Student: The target is an SH3 domain-containing protein from Sphingomonadales, with this sequence: MDKPDPRSVPLRGDLAHIALAGKYFVPHYAVPQPRTVMPGGAPLLAADEDGGEELCSLMEGDSFEVLDIAGAWAWGCLSVDGPVGYVQLDRLEPLS

The starting binder is a nanobody: EVQLVESGGGLVQAGGSLRLSCVASGIDVDDDTLAWYRQPPGNERDWVATIAGDRLFYADSVKGRFTVSRDNAKNTLYLQMNSLEPEDTATYYCWDFESRIWGQGTLVTVSS

A model of the two together, with the target as the first chain:
């Protein structure tokens, strides 16, 4: 079985989007937390580092489904079908 | 095309029970990953439970009190809510992860 594409399937190590629980068996599932992209937008990156490959550009007001937060980075997706990647946490509106 | 319609909400005393229904059309409830969410008054929408294949997942705040089930013949998802508390007061929504469709919601009010 080929490994799922990490840019289109929100599955990473021991963690997967909860909608995948019938398809992928991992120790942990994350319930997506939608966050709104701040004014000025944000790149969706393939890695949790500045200068990483930009997968697409998120616009102000877009909803990004956060699955994990580590340091300055949020890992998540636009939907369970992707795209999947990293957004700088300060580019997402704080939870109220 | 895809529709989710919740029903069964109402006013209930603390300690009581309600069963919510979510009737689906345009999808099959046994194929999709479905969830219940709730939105307490003045608050954000919170996850309650998910059914994915044969697997069931619950928020800690409802474990042991709420049960998700489905009836494939009626294409309906259920949420059985027991031992209700005032903190369970919310509009309850059905959600389909694949089609990204919400229902209109059904209001549950739990009085003390």
């Amino acid at each position: 079985m080929d490994k799922p594409d990490p840019r289109s399937v929100p599955l990473r190590g021991d963690l997967a989007h909860i909608a995948l629980a019938g398809k992928y068996f991992v120790p942990h599932y994350a319930v997506p937390q939608p966050r709104t992209v701040m004014p000025g937008g944000a790149p969706l990156l393939a890695a949790d580092e500045d200068g990483g490959e930009e997968l697409c550009s998120l616009m102000e007001g877009d909803s990004f489904e956060v699955l994990d937060i580590a340091g300055a980075w949020a890992w998540g997706c636009l939907s369970v079908d992707g795209p999947v990647g990293y957004v700088q946490l300060d580019r997402l509106e704080p939870l109220s | 095309e895809v529709q989710l319609v919740e029903s069964g909400g109402g006013l209930v005393q603390a300690g009581g029970s309600l069963r919510l229904s979510c009737v689906a059309s345009g999808i099959d409830v046994d194929d999709d990953t479905l969830a219940w969410y709730r939105q307490p008054p003045g608050n954000e929408r919170d996850w309650v439970a998910t059914i994915a294949g044969d697997r069931l997942f619950y928020a800690d705040s409802v474990k042991g009190r709420f049960t998700v089930s489905r009836d494939n013949a009626k294409n309906t998802l259920y949420l059985q809510m027991n031992s209700l508390e005032p903190e369970d007061t919310a509009t309850y929504y059905c959600w389909d992860f694949e089609s990204r469709i919400w229902g209109q919601g059904t209001l549950v009010t739990v009085s003390s």

How does it sit?

Tutor: Every pose and outcome here is a computed prediction, not a laboratory measurement. Numbering runs sequentially along each chain, without an antibody scheme. The binder gathers around the target's helical Ile18, Ala19 and Ala21, using Thr33 in CDR1, framework Trp47, Thr50, Ala52, Arg55 and Phe57 in CDR2, and Phe97 in CDR3. Its Arg100, also in CDR3, reaches target Glu65, Leu78 and Ser79.

Student: Replacements are in the binder, and each trial builds on and is compared with the best design so far. How does binding shift, if at all, with p.Phe97Met?

Tutor: It is predicted to shift sharply downward. Phe97 rests against target His17, Ile18, Ala19 and Pro32. With methionine no reliable pose emerges, suggesting that a flexible chain cannot substitute for the flat ring.

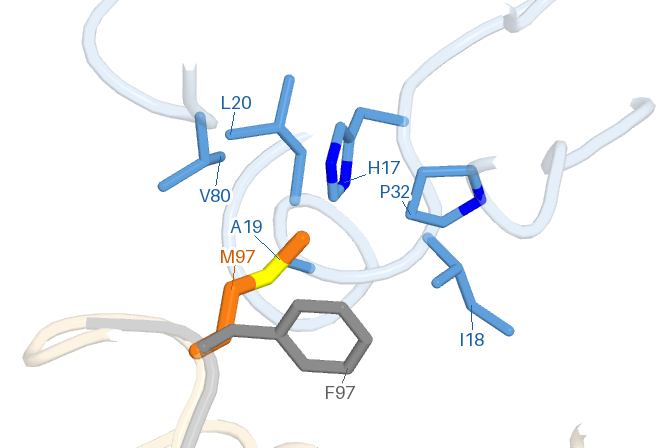
p.Phe97Met overlaid on the earlier pose near target His17, Ile18 and Pro32, with the old side chain gray, the new orange and target residues blue. The close-ups each come from a single predicted structure, whose polar contacts are dashed; a bond that most other predictions lack is treated as absent in the text.

Student: True or false: p.Phe97Leu weakens binding.

Tutor: True, it is predicted to become much weaker, with no dependable pose. Leucine is also hydrophobic, so this patch probably needs the ring's shape too.

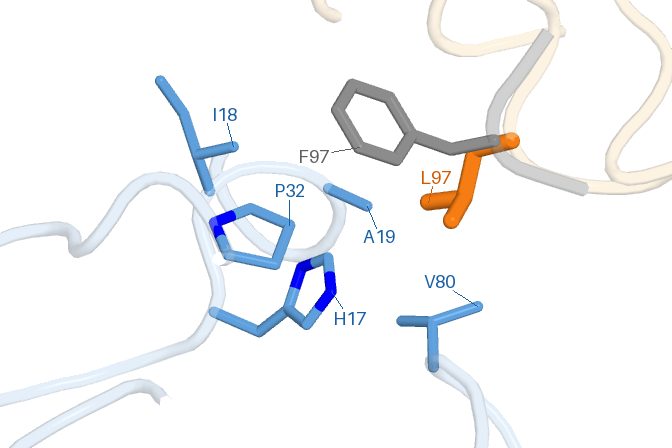
p.Phe97Leu overlaid on the earlier pose near target His17, Ile18 and Pro32.

Student: Do p.Thr33Ser, p.Thr50Val and p.Phe97Tyr together strengthen or weaken binding?

Tutor: They are predicted to strengthen it greatly, making this the best design so far. Ser33 keeps the hydrogen bond to target Ala19's backbone, Val50 still meets target Ile18, and Tyr97 retains the ring's partners. Binder Arg55 shifts its packing from target Tyr29 to Ala21, and binder Trp47 leaves Ile18. These contacts don't explain the gain, and no single replacement can take credit.

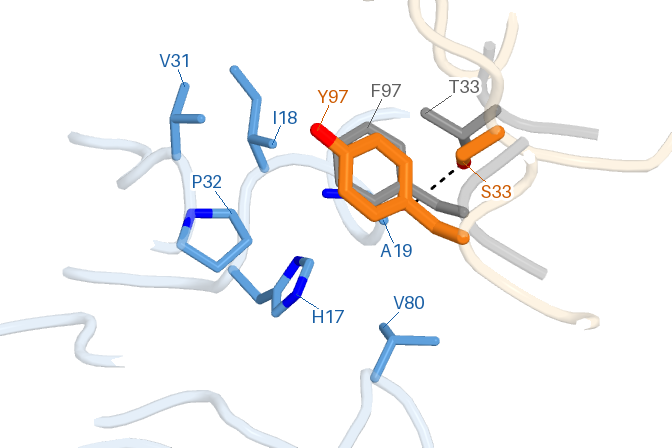
p.Phe97Tyr and p.Thr33Ser beside target His17, Ile18, Ala19 and Pro32.

Student: How would you describe the impact of p.Gly53Glu?

Tutor: Negative, the prediction says. Gly53, in CDR2, only grazes target Gly22. Glutamate packs against it, and binder Glu44 gains a hydrogen bond to target Ser96, so the added contacts leave the decline unexplained.

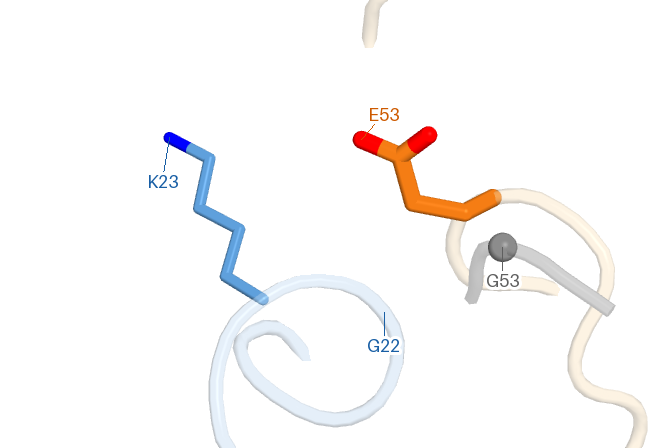
p.Gly53Glu beside target Gly22 and Lys23.

Student: Does binding rise after p.Gly53Asn?

Tutor: No, predicted binding falls steeply. Asparagine hydrogen-bonds to the target backbone at Ala19 and Ala21 and meets Gly22 and Lys23. However, binder Ala52 loses target Ala21 and binder Phe57 loses target Tyr29, so the new bonds may cost the loop its fit.

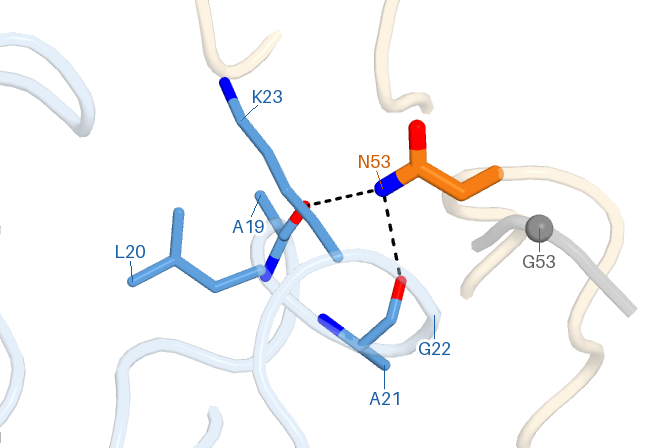
p.Gly53Asn beside target Ala19, Ala21, Gly22 and Lys23.

Student: What happens with p.Phe57Pro?

Tutor: Predicted binding goes far down, and the binder finds no convincing placement. Phe57 spans target Ile18, Ala21 and Tyr29. Proline removes that aromatic surface and may distort the backbone.

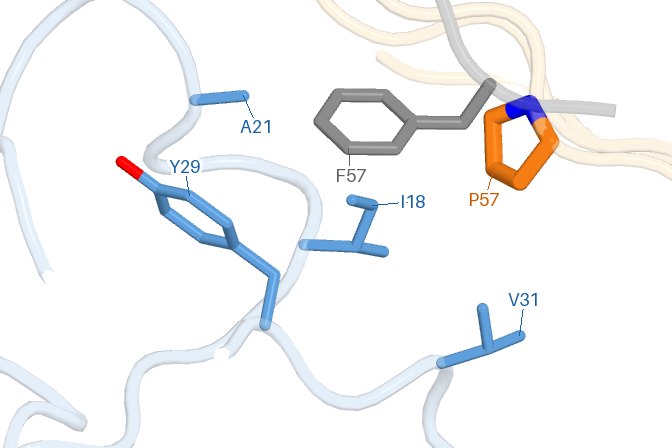
p.Phe57Pro beside target Ile18, Ala21 and Tyr29.

Student: How does binding shift with p.Ala52Met, p.Arg55Val and p.Glu98Lys?

Tutor: Sharply downward in the prediction, leaving the pose uncertain. Methionine adds bulk where Ala52 meets target Ala21, and valine cannot make Arg55's hydrogen bond to target Tyr29. Lysine reverses a CDR3 charge that only brushes target Ala19, Val80 and Asp81. Any of these could contribute.

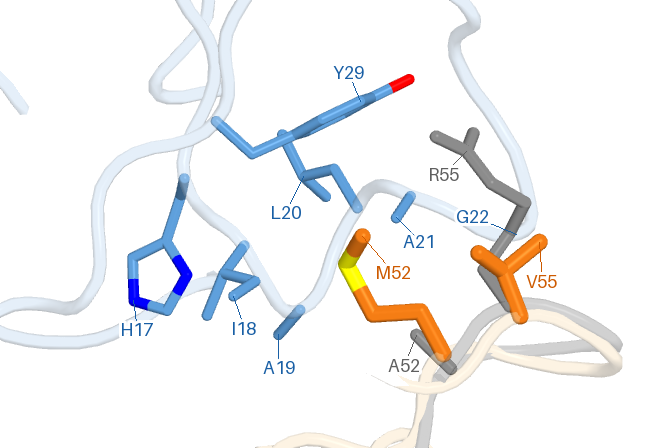
p.Ala52Met and p.Arg55Val overlaid on the earlier pose near target Ala21 and Tyr29.

Student: True or false: combining p.Ser33Leu, p.Arg55Glu and p.Tyr97Phe weakens binding.

Tutor: True, it is expected to be far weaker, without a credible pose. Leucine removes the hydroxyl beside target Ala19, glutamate reverses the charge beside target Tyr29, and the ring loses its hydroxyl. Their effects can't be separated.

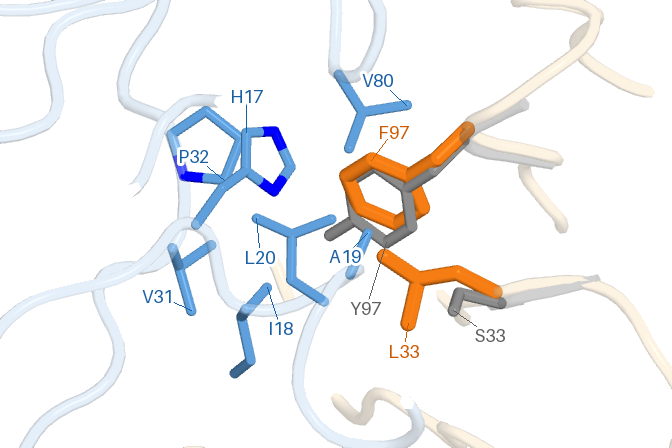
p.Tyr97Phe and p.Ser33Leu overlaid on the earlier pose near target Ile18, Ala19 and Pro32.

Student: Does p.Val50Gln strengthen or weaken binding?

Tutor: It is predicted to weaken it greatly, and no trustworthy pose remains. Valine sits against target Ile18, where glutamine's longer chain and polar amide probably fit poorly.

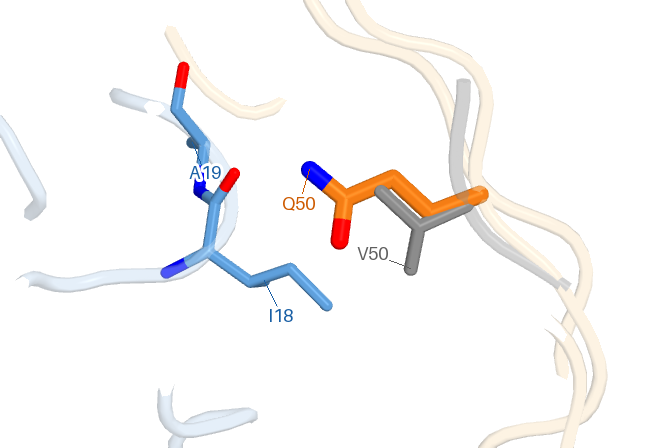
p.Val50Gln overlaid on the earlier pose near target Ile18 and Ala19.

Student: What is the impact of p.Gly53Asp, p.Tyr97Phe and p.Arg100Lys?

Tutor: Strongly negative, as modelled. The binder docks differently: Asp53 hydrogen-bonds to target Ser79, Phe97 abandons the Ile18 patch for target Ser8 and Pro83, and Lys100 meets target Asp5 instead of Leu78 and Ser79. No one replacement can be blamed.

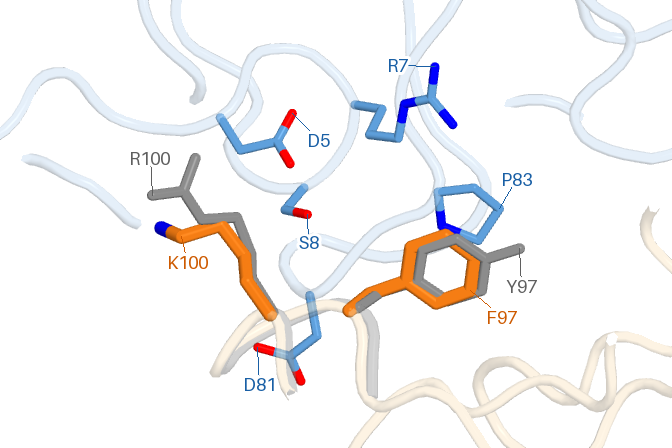
p.Tyr97Phe and p.Arg100Lys near target Asp5, Ser8 and Pro83, with the old binder overlaid on the new pose.

Student: Does binding rise after p.Phe57Ile?

Tutor: No, it is predicted to fall heavily, with no secure placement. Branched isoleucine presumably cannot cover target Ile18, Ala21 and Tyr29 as the ring does.

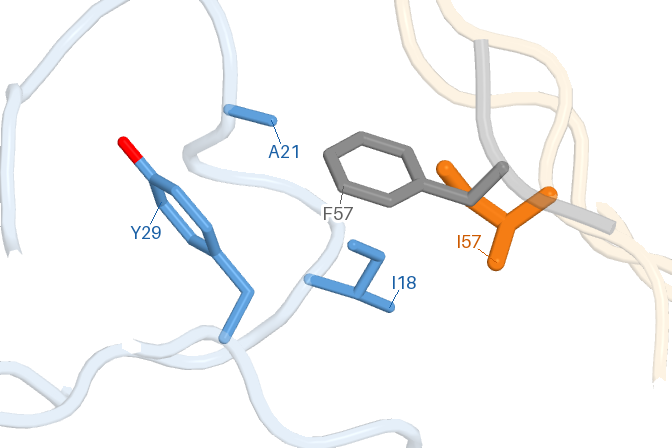
p.Phe57Ile beside target Ile18, Ala21 and Tyr29.

Student: What happens with p.Ala52Asn?

Tutor: Expected binding drops a long way, and the pose becomes unreliable. Alanine's methyl nestles against target Ala21, probably leaving little room for a larger, polar group.

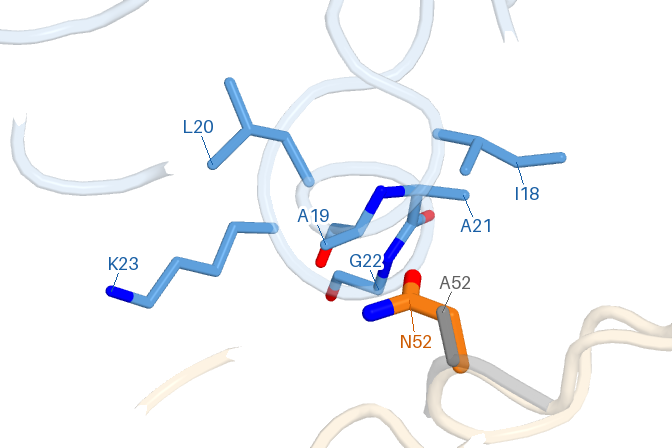
p.Ala52Asn overlaid on the earlier pose near target Ala19, Ala21 and Gly22.

Student: How does binding shift with p.Gly53Ala?

Tutor: It is predicted to shift downward. Alanine skims target Gly22 just as glycine does, so contacts offer no explanation. Perhaps the loop needs glycine's backbone freedom.

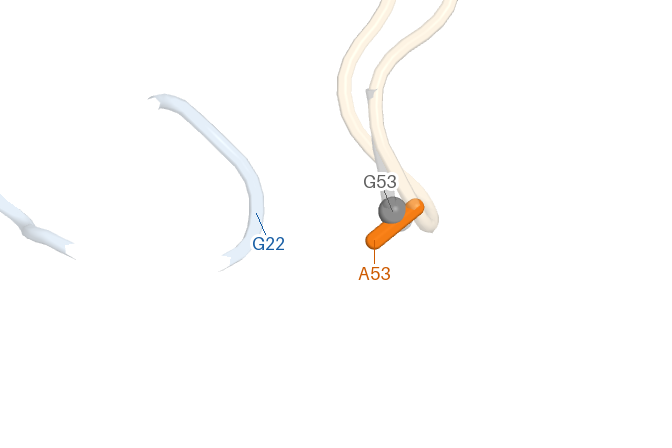
p.Gly53Ala beside target Gly22.

Student: True or false: p.Phe57Tyr weakens binding.

Tutor: True, and by a wide predicted margin, with no firm pose. The ring survives, so the added hydroxyl may be crowded or poorly satisfied among target Ile18, Ala21 and Tyr29.

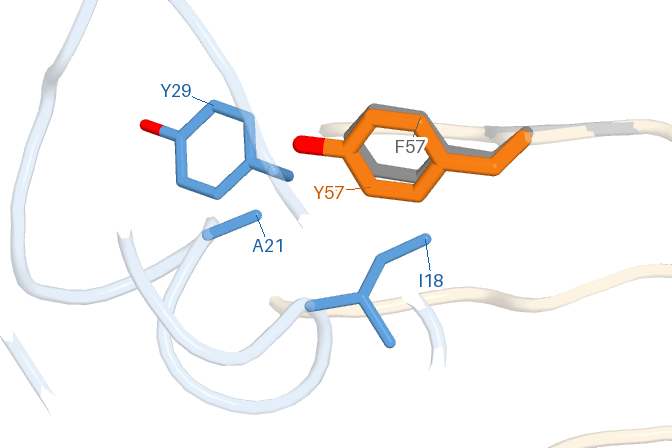
p.Phe57Tyr overlaid on the earlier pose near target Ile18, Ala21 and Tyr29.

Student: Do p.Arg55Leu, p.Tyr97Arg and p.Arg100Lys strengthen or weaken binding?

Tutor: They are predicted to weaken it severely, leaving no clear pose. Leucine cannot hydrogen-bond to target Tyr29, arginine brings charge to a largely nonpolar patch, and lysine may not reproduce Arg100's bond to target Leu78's backbone. Each is a plausible cause.

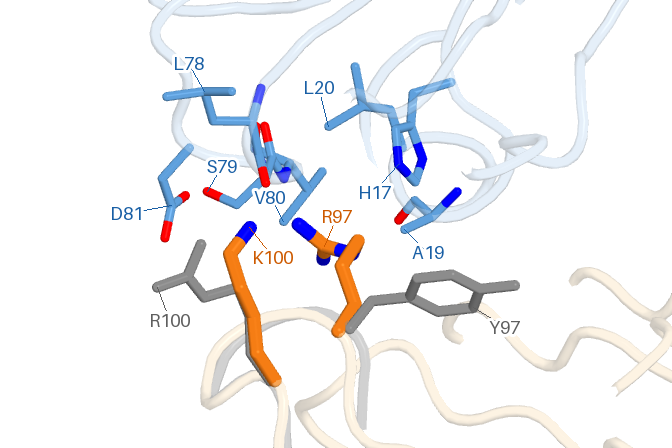
p.Tyr97Arg and p.Arg100Lys overlaid on the earlier pose near target His17, Ala19, Leu78 and Ser79.

Student: How would you describe the impact of p.Val50Thr?

Tutor: Positive, the prediction says, and this becomes the best design so far. The restored threonine meets target Ile18 as valine does, and binder Trp47 regains its contact with Ile18. The two residues are similarly shaped, so the benefit may come through that neighbouring tryptophan.

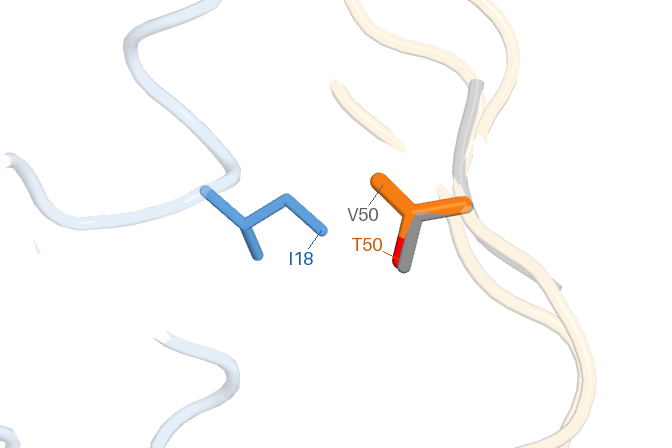
p.Val50Thr beside target Ile18.

Student: Does binding rise after p.Ser33Ile, p.Arg55Asn and p.Tyr97Phe?

Tutor: No, computed binding falls sharply, and the binder sits differently. Ile33 meets target Ile18 in place of serine's bond to Ala19, Asn55 merely brushes target Val31, and Phe97 moves onto target Ile18, Ala21 and Tyr29. Losing the polar anchors may permit this slide, though no replacement is isolated.

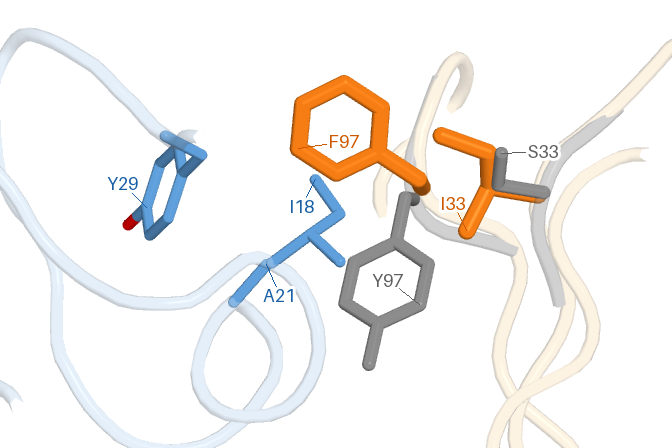
p.Tyr97Phe and p.Ser33Ile near target Ile18, Ala21 and Tyr29, with the old binder overlaid on the new pose.

Student: What happens with p.Ala52Leu, p.Tyr97Leu and p.Arg100Ile?

Tutor: Predicted binding goes far down, with no believable pose. Together they add bulk beside target Ala19 and Ala21, remove the ring, and forfeit the bond to target Leu78. Leucine at 97 also fares badly alone in the starting design, but blame here can't be divided.

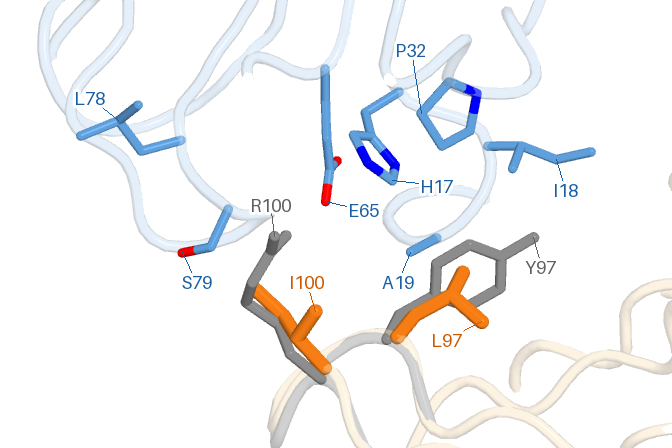
p.Tyr97Leu and p.Arg100Ile overlaid on the earlier pose near target Ile18, Pro32, Leu78 and Ser79.

Student: How does binding shift with p.Gly53Ser?

Tutor: Downward, as predicted. Serine packs against target Gly22, while binder Glu44 and Arg55 gain hydrogen bonds to the target backbone at Ser96 and Ala21, respectively. Those gains don't explain the loss, which again hints at a backbone preference for glycine.

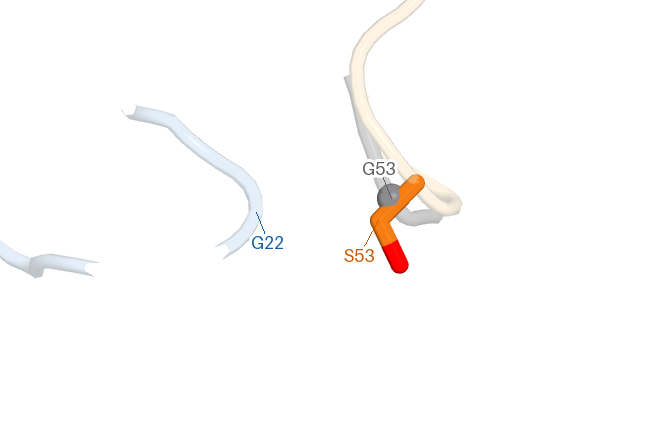
p.Gly53Ser beside target Gly22.

Student: Which design is best overall?

Tutor: The one from the p.Val50Thr trial, which differs from the start only by p.Thr33Ser and p.Phe97Tyr. Its predicted binding is far better, with moderate confidence in the interface. Its sequence is: EVQLVESGGGLVQAGGSLRLSCVASGIDVDDDSLAWYRQPPGNERDWVATIAGDRLFYADSVKGRFTVSRDNAKNTLYLQMNSLEPEDTATYYCWDYESRIWGQGTLVTVSS

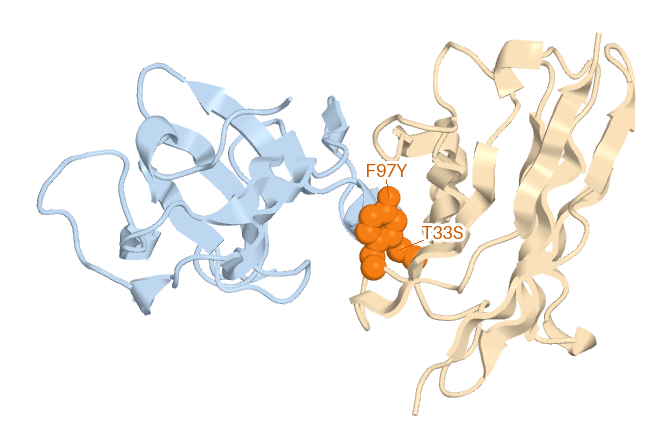
The final complex, with the target pale blue, the binder pale orange, and the side chains from p.Thr33Ser and p.Phe97Tyr as orange spheres.

Student: So what does this target want from a binder?

Tutor: The predictions favor a close fit around target Ile18, Ala19 and Ala21. On the binder, that means an aromatic ring at 97, phenylalanine specifically at 57, and compact Thr50 beside Trp47. Tyr97 and Ser33 are favored as a pair, with their separate contributions unknown. Position 52 does best as alanine and 53 as glycine.

Ser33, Arg55 and Arg100 supply hydrogen bonds to target Ala19, Tyr29 and Leu78, respectively, though they are only ever replaced in combinations. The predictions argue against swapping either ring for a nonaromatic side chain, adding a hydroxyl at 57, or enlarging 50, 52 or 53, even where a replacement adds contacts.